This site asks a binder to cover hydrophobic side chains while satisfying the charged and polar groups that lie among them. The target, a large polyvalent protein-associated domain-containing protein from Enterococcaceae, presents a mostly helical face where aromatic rings, a leucine and a methionine sit alongside an arginine, an aspartate and a histidine. All structures and changes in binding described here are computed predictions, not measurements.

Target sequence, possibly one domain of the protein: MSVLDHDIKFRYQLLDRMRQDVGYCIRLIRNDKEENRKGDYTFLLNNHLWGGQEDHFKTMIDIWNSFSEEEKPEWYSLQQLNHDKAELEEISGMTLG

Starting minibinder, 63 residues: SYYELVMNLIGEDKEGEIYFIDAYEDDDGNLLVEIKDPDGELVDSFEAEDEEEMFDEIKRILN

Modelled complex:
């Protein structure tokens, strides 16, 4: 069953968790940079991003686009999603699809 | 020790069923991990010493 076939409550929950997962990765990498530590973030991103590095953000976008304008959550935005993706790519040195 | 929620993960079993996974961390870095179905019902829980052990055990439980 595709994630998009689930009811709206499930899709809100899933999107919220996926964005928090991205936020965790960003915070962890930023903390390394603040402490002047260099890291290889392959393990982090492969395990924290659902569907791996290429599919996590694609799925978030698909969920976002599945909402009608009235259904779109007030706690997120496509602008924030694109910002989070770009930041994670920049600080991790990886391409995320 | 007390635990602080640090991670909200998504798991998937081999049949494609989705699980919500909460990981709590104590001051020593030990993890308490709870696997729940989308309705919030606890499916399993375990302790791990680090993220590598946590992900290995998640894979074992869901596969």
């Amino acid at each position: 069953m595709s994630v998009l076939d689930h009811d709206i409550k499930f899709r809100y929950q899933l999107l919220d968790r996926m964005r928090q997962d991205v936020g965790y990765c960003i915070r962890l990498i930023r903390n390394d940079k603040e402490e002047n530590r260099k890291g290889d973030y392959t393990f982090l991103l492969n395990n924290h991003l659902w569907g791996g590095q290429e599919d996590h953000f694609k799925t978030m976008i698909d969920i976002w686009n599945s909402f009608s304008e009235e259904e779109k959550p007030e706690w997120y935005s496509l602008q924030q999603l694109n910002h989070d993706k770009a930041e994670l790519e920049e600080i991790s040195g990886m391409t995320l699809g | 020790s007390y635990y602080e929620l640090v991670m909200n993960l998504i798991g998937e079993d081999k049949e494609g069923e989705i699980y919500f996974i909460d990981a709590y961390e104590d001051d020593d870095g030990n993890l308490l991990v709870e696997i729940k179905d989308p309705d919030g019902e606890l499916v399993d829980s375990f302790e791990a010493e680090d993220e590598e052990e946590m992900f290995d055990e998640i894979k074992r439980i869901l596969n």

In the starting model, binder I10, I18 and F20, on the first two strands, cover the patch formed by target F10, L14, M18 and W50. Binder D22 forms a salt bridge with target R17, while binder M7, L9, E51 and F55 gather around target H48. Substitutions always refer to the binder, and each variant is compared with the parent sequence, the best design so far.

## V6S+E52R

The model says V6S+E52R leaves the interface about as strong as before. Serine, like valine, only grazes target Y24 from strand 1, and position 52 in the binder's helix rests against target F43 with either charge. Neither substitution is kept.

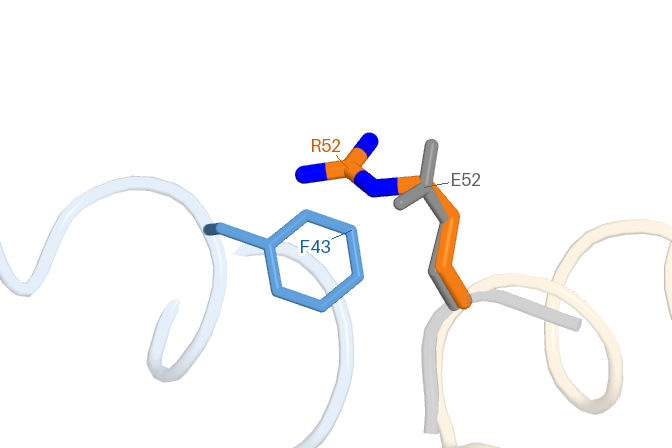
E52R beside target F43, with the old side chain in gray, the new one in orange and the target in blue. Dashes in these pictures mark polar contacts in a single prediction; some don't hold up in repeat predictions, and the text doesn't count them.

## L5H+K36L

Under L5H+K36L, predicted affinity moves upward. Binder position 5 has no lasting target contact before or after, and the new leucine on strand 3 merely brushes target R17. Elsewhere, binder N8 gains hydrogen bonds to target D21 and the R17 backbone, while binder I21 loses its backbone bond to that arginine. Removing a positive charge near an arginine may help, but the two effects cannot be separated. Both substitutions enter the parent sequence.

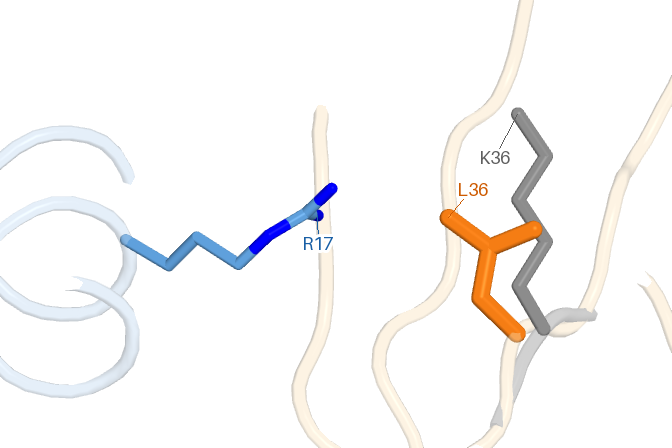
K36L with target R17.

## D22E+L36S

The D22E+L36S variant is one to drop, with far worse predicted binding. The longer acid on strand 2 still pairs with target R17, while serine loses leucine's light touch on it. Binder N8 gives up its new hydrogen bonds, and binder F20 leaves target L14. The geometry around the arginine may have shifted, though the contacts do not clearly explain so large a loss.

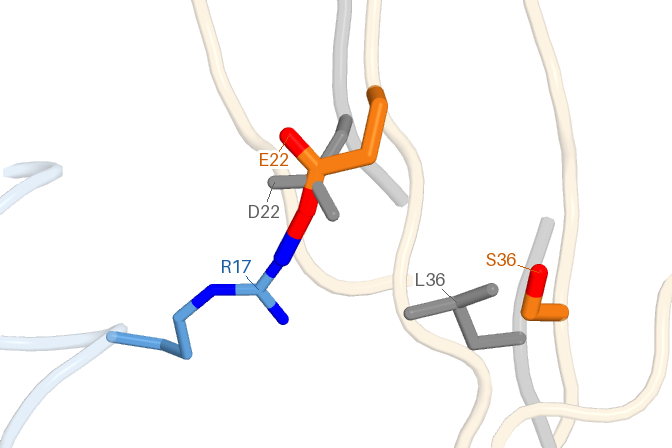
D22E and L36S with target R17.

## M7E+F55Y

Predicted affinity for M7E+F55Y is severely compromised, and the pair is discarded. Glutamate on strand 1 trades methionine's packing against target Y24 for a hydrogen bond to target H48. The helix tyrosine keeps contact with target F43 and N47 and also bonds to the histidine, which loses its bond to binder E51. New polar contacts appear to be poor compensation for those they replace.

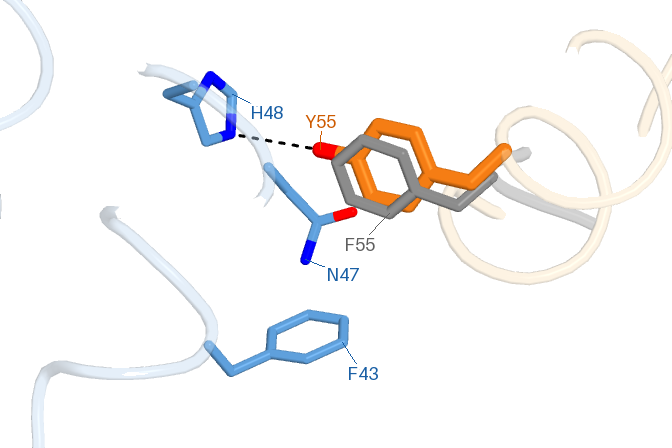
F55Y with target F43, N47 and H48.

## L9Q+F20Y

The model says L9Q+F20Y greatly weakens the interface. In the parent sequence, which stands, binder L9 lies against target H48 and binder F20 spans target F10, Q13, L14 and R17. The variant cannot be placed reliably, so its contacts are unknown. Adding polar groups at two hydrophobic contacts is a plausible cause.

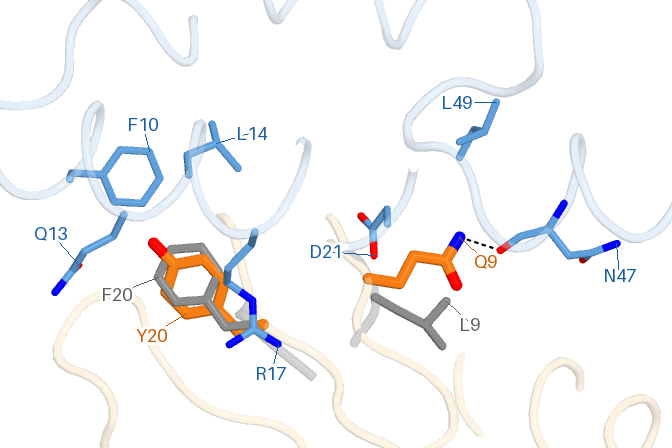
L9Q and F20Y with target F10, Q13, L14, R17, D21 and N47.

## L9R+I21E

Under L9R+I21E, modelled affinity falls sharply. Arginine stays against target H48 and bonds to the target N47 backbone, while glutamate on strand 2 remains marginal to target R17. Binder M7 loses target Y24, and binder N8 exchanges its hydrogen bonds for one to target Q20. The cost of desolvating two new charges may outweigh any added bonds. Neither is retained.

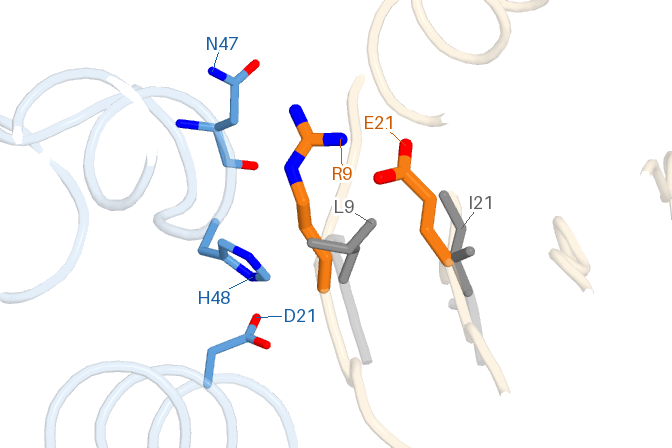
L9R and I21E with target D21, N47 and H48.

## M7N+I18Y

The M7N+I18Y variant is dropped, as it is predicted to bind far worse. Tyrosine on strand 2 keeps isoleucine's contacts with target F10 and W50 and adds target V3, but asparagine only skims target Y24. Both polar replacements for binder M7 have now accompanied large losses, which suggests that its packing matters, although neither comes alone.

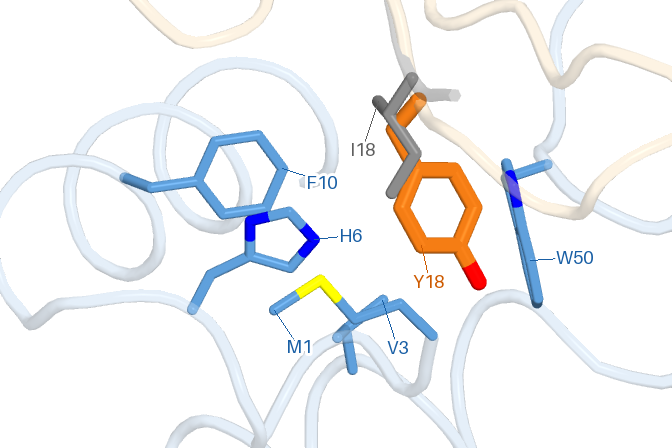
I18Y with target V3, H6, F10 and W50.

## I10L+D22A

Computed affinity for I10L+D22A is badly compromised, and the parent sequence stays. No dependable bound arrangement emerges. Alanine cannot make the salt bridge to target R17, and leucine reshapes the side chain that sat against target L14, R17 and W50. Losing the charge pair is a reasonable suspect, but this variant does not isolate it.

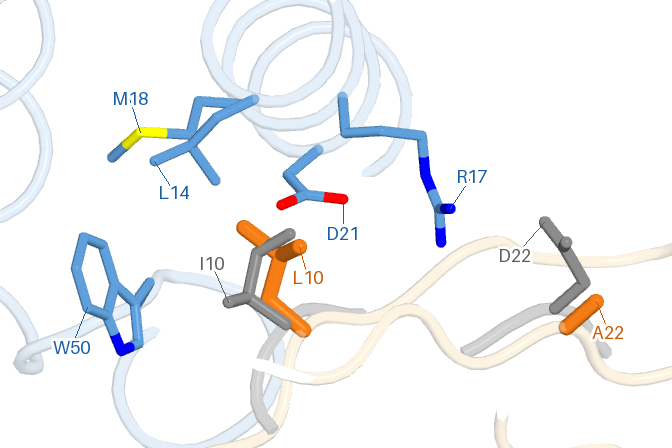
I10L and D22A with target L14, R17, M18, D21 and W50.

## L9F+F55W

According to the model, L9F+F55W weakens the interface. Phenylalanine preserves leucine's contact with target H48, but tryptophan holds only target N47, letting go of target F43 and H48. Binder E51 also loses a hydrogen bond to target Y24. The larger rings seem to fit this corner less well, and both are set aside.

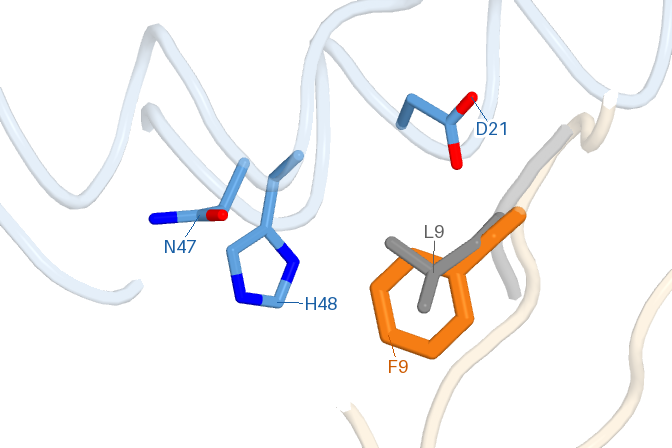
L9F with target D21, N47 and H48.

## I10L+F55R

Under I10L+F55R, expected affinity moves downward. Leucine keeps target L14 and W50 but loses target R17. Arginine bonds to the target N47 backbone while giving up the ring's packing on target F43 and H48, and binder L9 also parts from the histidine. Thinner packing there may account for the decline. The parent sequence is unchanged.

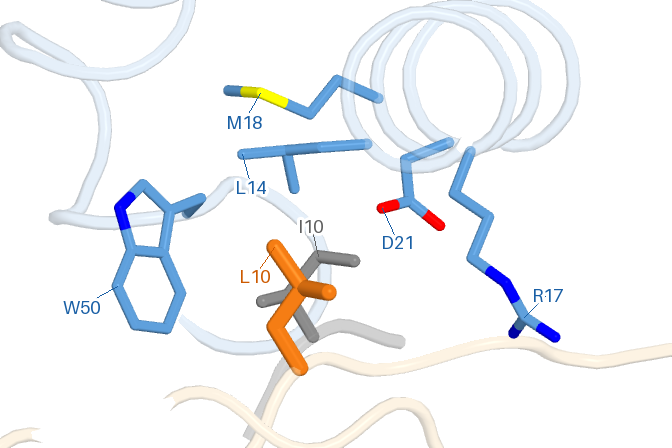
I10L with target L14, R17, M18, D21 and W50.

## N8Y+F20V

The N8Y+F20V variant brings no clear gain or loss in predicted binding and is not adopted. Tyrosine replaces asparagine's hydrogen bonds with packing against target R17 and Q20, while valine retains target F10 and R17 but no longer reaches target Q13 or L14. New contacts, including binder I10 with target M18 and the binder I21 backbone with target R17, may offset the losses.

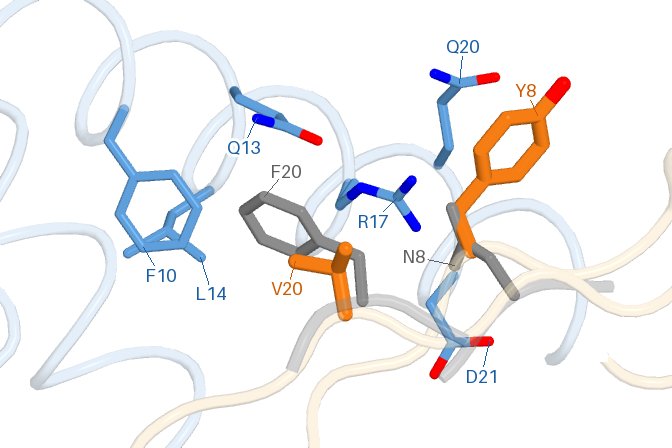
N8Y and F20V with target F10, Q13, L14, R17, Q20 and D21.

## N8D+I10L

Predicted affinity for N8D+I10L is essentially unaltered, so the parent sequence stands. Aspartate lies against target R17 and Q20 without asparagine's hydrogen bonds, and the backbones of binder L9 and I21 now bond to the arginine. Leucine keeps isoleucine's partners and adds target M18. It is tolerated in this setting, so the earlier losses involving I10L cannot simply be assigned to it.

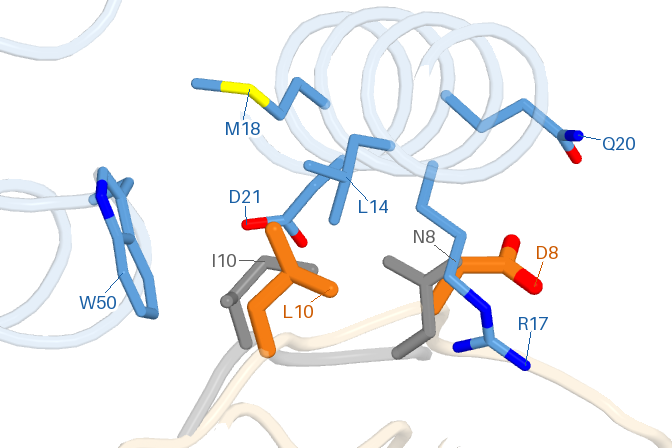
N8D and I10L with target L14, R17, M18, Q20, D21 and W50.

## V6S+G11R

The model says V6S+G11R strengthens the interface. Serine again only grazes target Y24. Arginine, replacing a strand 1 glycine with no stable contact, bonds to the target N47 backbone, while binder I10 and E12 gain packing on target M18 and W50, respectively. Since V6S was earlier part of a neutral pair, G11R is the likelier contributor, though it is never tested alone. Both are carried forward.

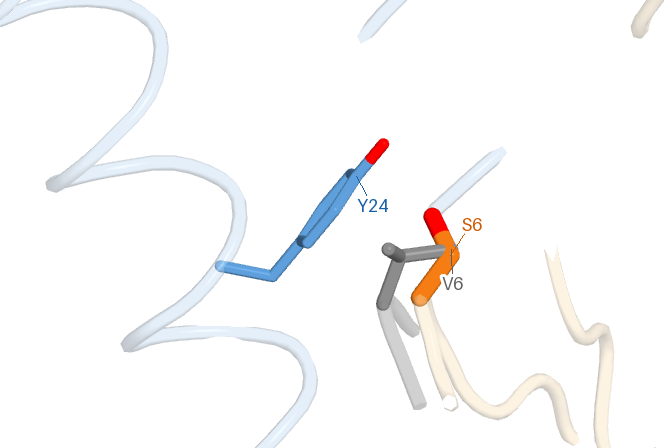
V6S with target Y24.

## N8V+P38S

Under N8V+P38S, predicted affinity drops steeply, and neither substitution is kept. Valine touches target R17, Q20 and D21 but cannot make asparagine's hydrogen bond to the aspartate. Serine still meets target F10 from the loop, without proline's rigid ring. A looser loop or a poorly satisfied carboxylate could be responsible. The missing bond alone is an incomplete explanation, because the N8Y and N8D variants also lack it.

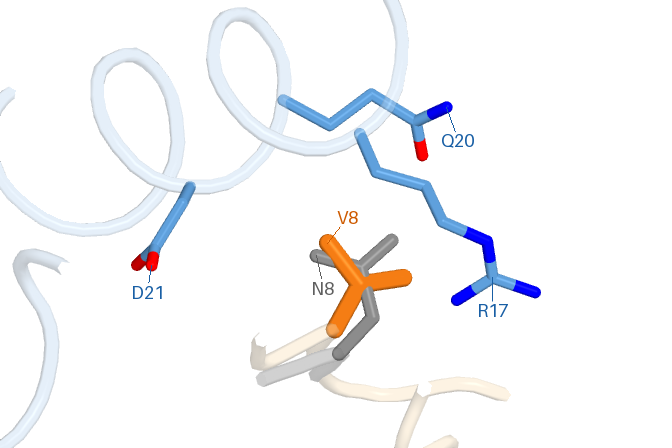
N8V with target R17, Q20 and D21.

## F20L+F55G

The F20L+F55G variant is rejected, with far worse computed binding. The model finds no trustworthy placement for it. The substitutions remove two aromatic rings, one spanning target F10, Q13, L14 and R17 and the other target F43, N47 and H48. Glycine offers no replacement surface and may destabilize the helix, making it the stronger suspect given that F20V was tolerated in another pair.

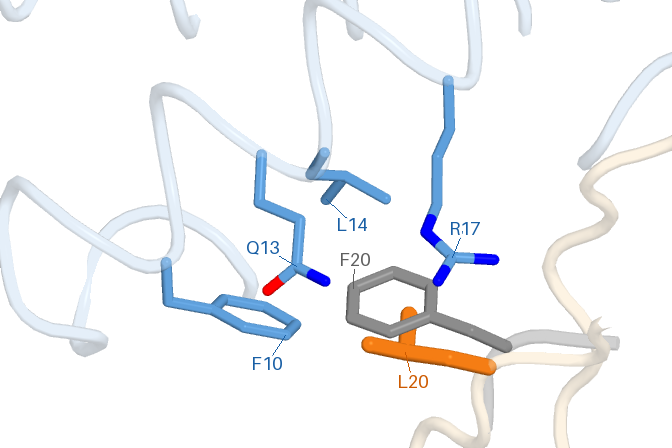
F20L with target F10, Q13, L14 and R17.

## M7Y+G40L

Modelled affinity for M7Y+G40L is improved, and both join the parent sequence. Tyrosine meets target Y24 and H48 as methionine did, now setting a ring against two aromatic neighbors. Leucine reaches target Q13 from a loop position that had no persistent contact. Either or both could supply the gain, which comes even though binder F55 loses target H48.

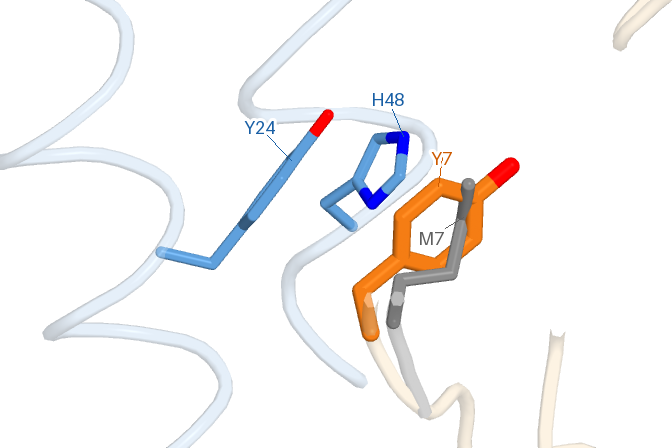
M7Y with target Y24 and H48.

## Y7M+I10V

The model says Y7M+I10V weakens the interface greatly. The restored methionine still contacts target Y24 and H48. Valine, one carbon smaller than isoleucine, retains target L14 and W50 but loses target R17 and M18, and binder N8 loses a bond to that arginine. Underfilling the hydrophobic patch probably contributes, although removal of the tyrosine may too. The variant is discarded.

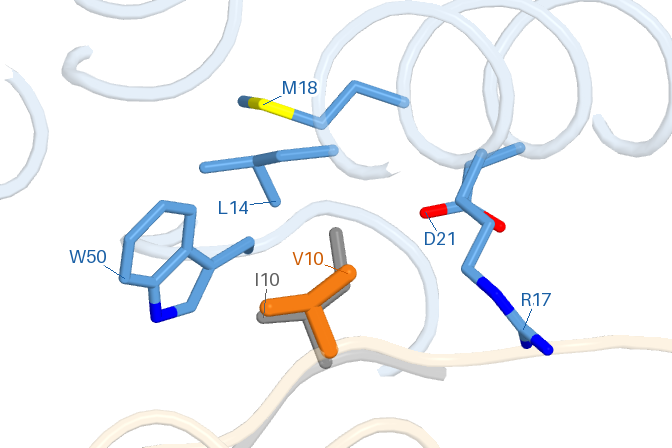
I10V with target L14, R17, M18, D21 and W50.

## Y7S+E12L

Under Y7S+E12L, computed affinity moves far downward, leaving the parent sequence in place. Serine loses the ring's packing on target Y24 and H48. Leucine, farther along strand 1, fails to keep glutamate's contact with target W50 despite being more hydrophobic. Binder N8 also loses its bonds to target R17 and D21, suggesting that the whole strand sits less snugly.

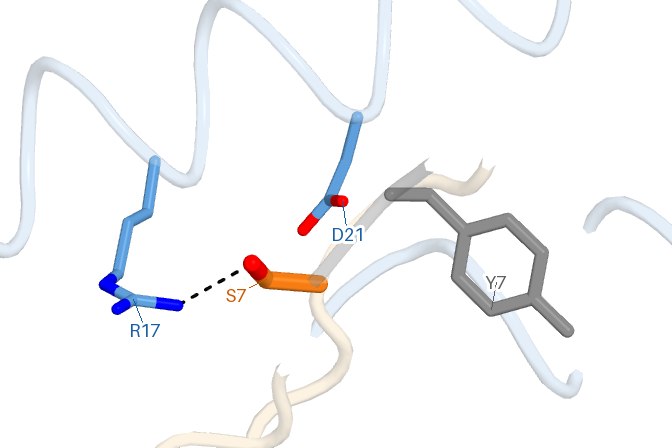
Y7S with target R17 and D21, the old binder superimposed on the new pose.

## I10T+P38Y

The I10T+P38Y variant is dropped, with much poorer predicted binding. Tyrosine keeps the loop's contact with target F10 and adds target H6. Threonine, like valine, holds only target L14 and W50, and binder N8 again loses a bond to target R17. The repeated pattern suggests that binder position 10 needs more nonpolar reach, though losing the proline may also cost something.

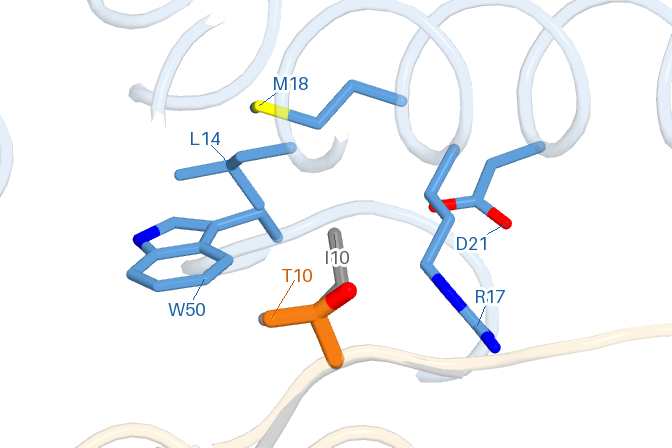
I10T with target L14, R17, M18, D21 and W50.

## The resulting design

The best design comes from the M7Y+G40L variant and carries L5H+V6S+M7Y+G11R+K36L+G40L relative to the start. It is predicted to bind far better than the starting minibinder, and its interface is modelled with confidence.

Final sequence: SYYEHSYNLIREDKEGEIYFIDAYEDDDGNLLVEILDPDLELVDSFEAEDEEEMFDEIKRILN

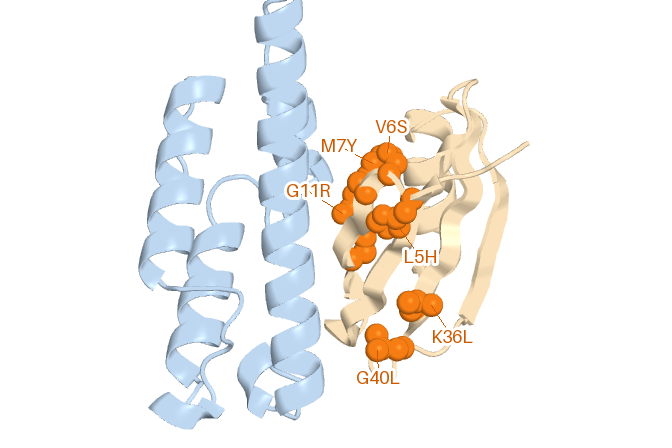
The whole final complex, with the target in pale blue, the binder in pale orange and the side chains that differ from the start as orange spheres.

## What this target wants

Because substitutions come in pairs, preferences at single positions are inferences. The predictions favor a well-filled hydrophobic center, with binder I10 against target L14, R17, M18 and W50, and binder I18, F20 and P38 around target F10. Leucine at binder position 10 and valine at 20 are each tolerated in one pairing, whereas valine or threonine at 10 accompanies large losses.

Around target Y24, F43, N47 and H48, they favor tyrosine at binder position 7, with methionine a workable alternative, leucine at 9 and phenylalanine at 55. The favored polar contacts join binder D22 to target R17, binder N8 to target R17 and D21, binder R11 to the target N47 backbone, and binder E51 to target H48. Binder position 8 has some latitude, with tyrosine and aspartate each appearing in a neutral pair. At the rim, leucines at binder positions 36 and 40 accompany gains.

The predictions argue against small polar or charged side chains at binder positions 7 and 9, shortening position 10, and replacing binder D22, P38 or F55 with any of the residues tried. They favor adding contacts from unused positions while preserving the central packing, since variants that trade that packing for new side-chain hydrogen bonds repeatedly fare worse.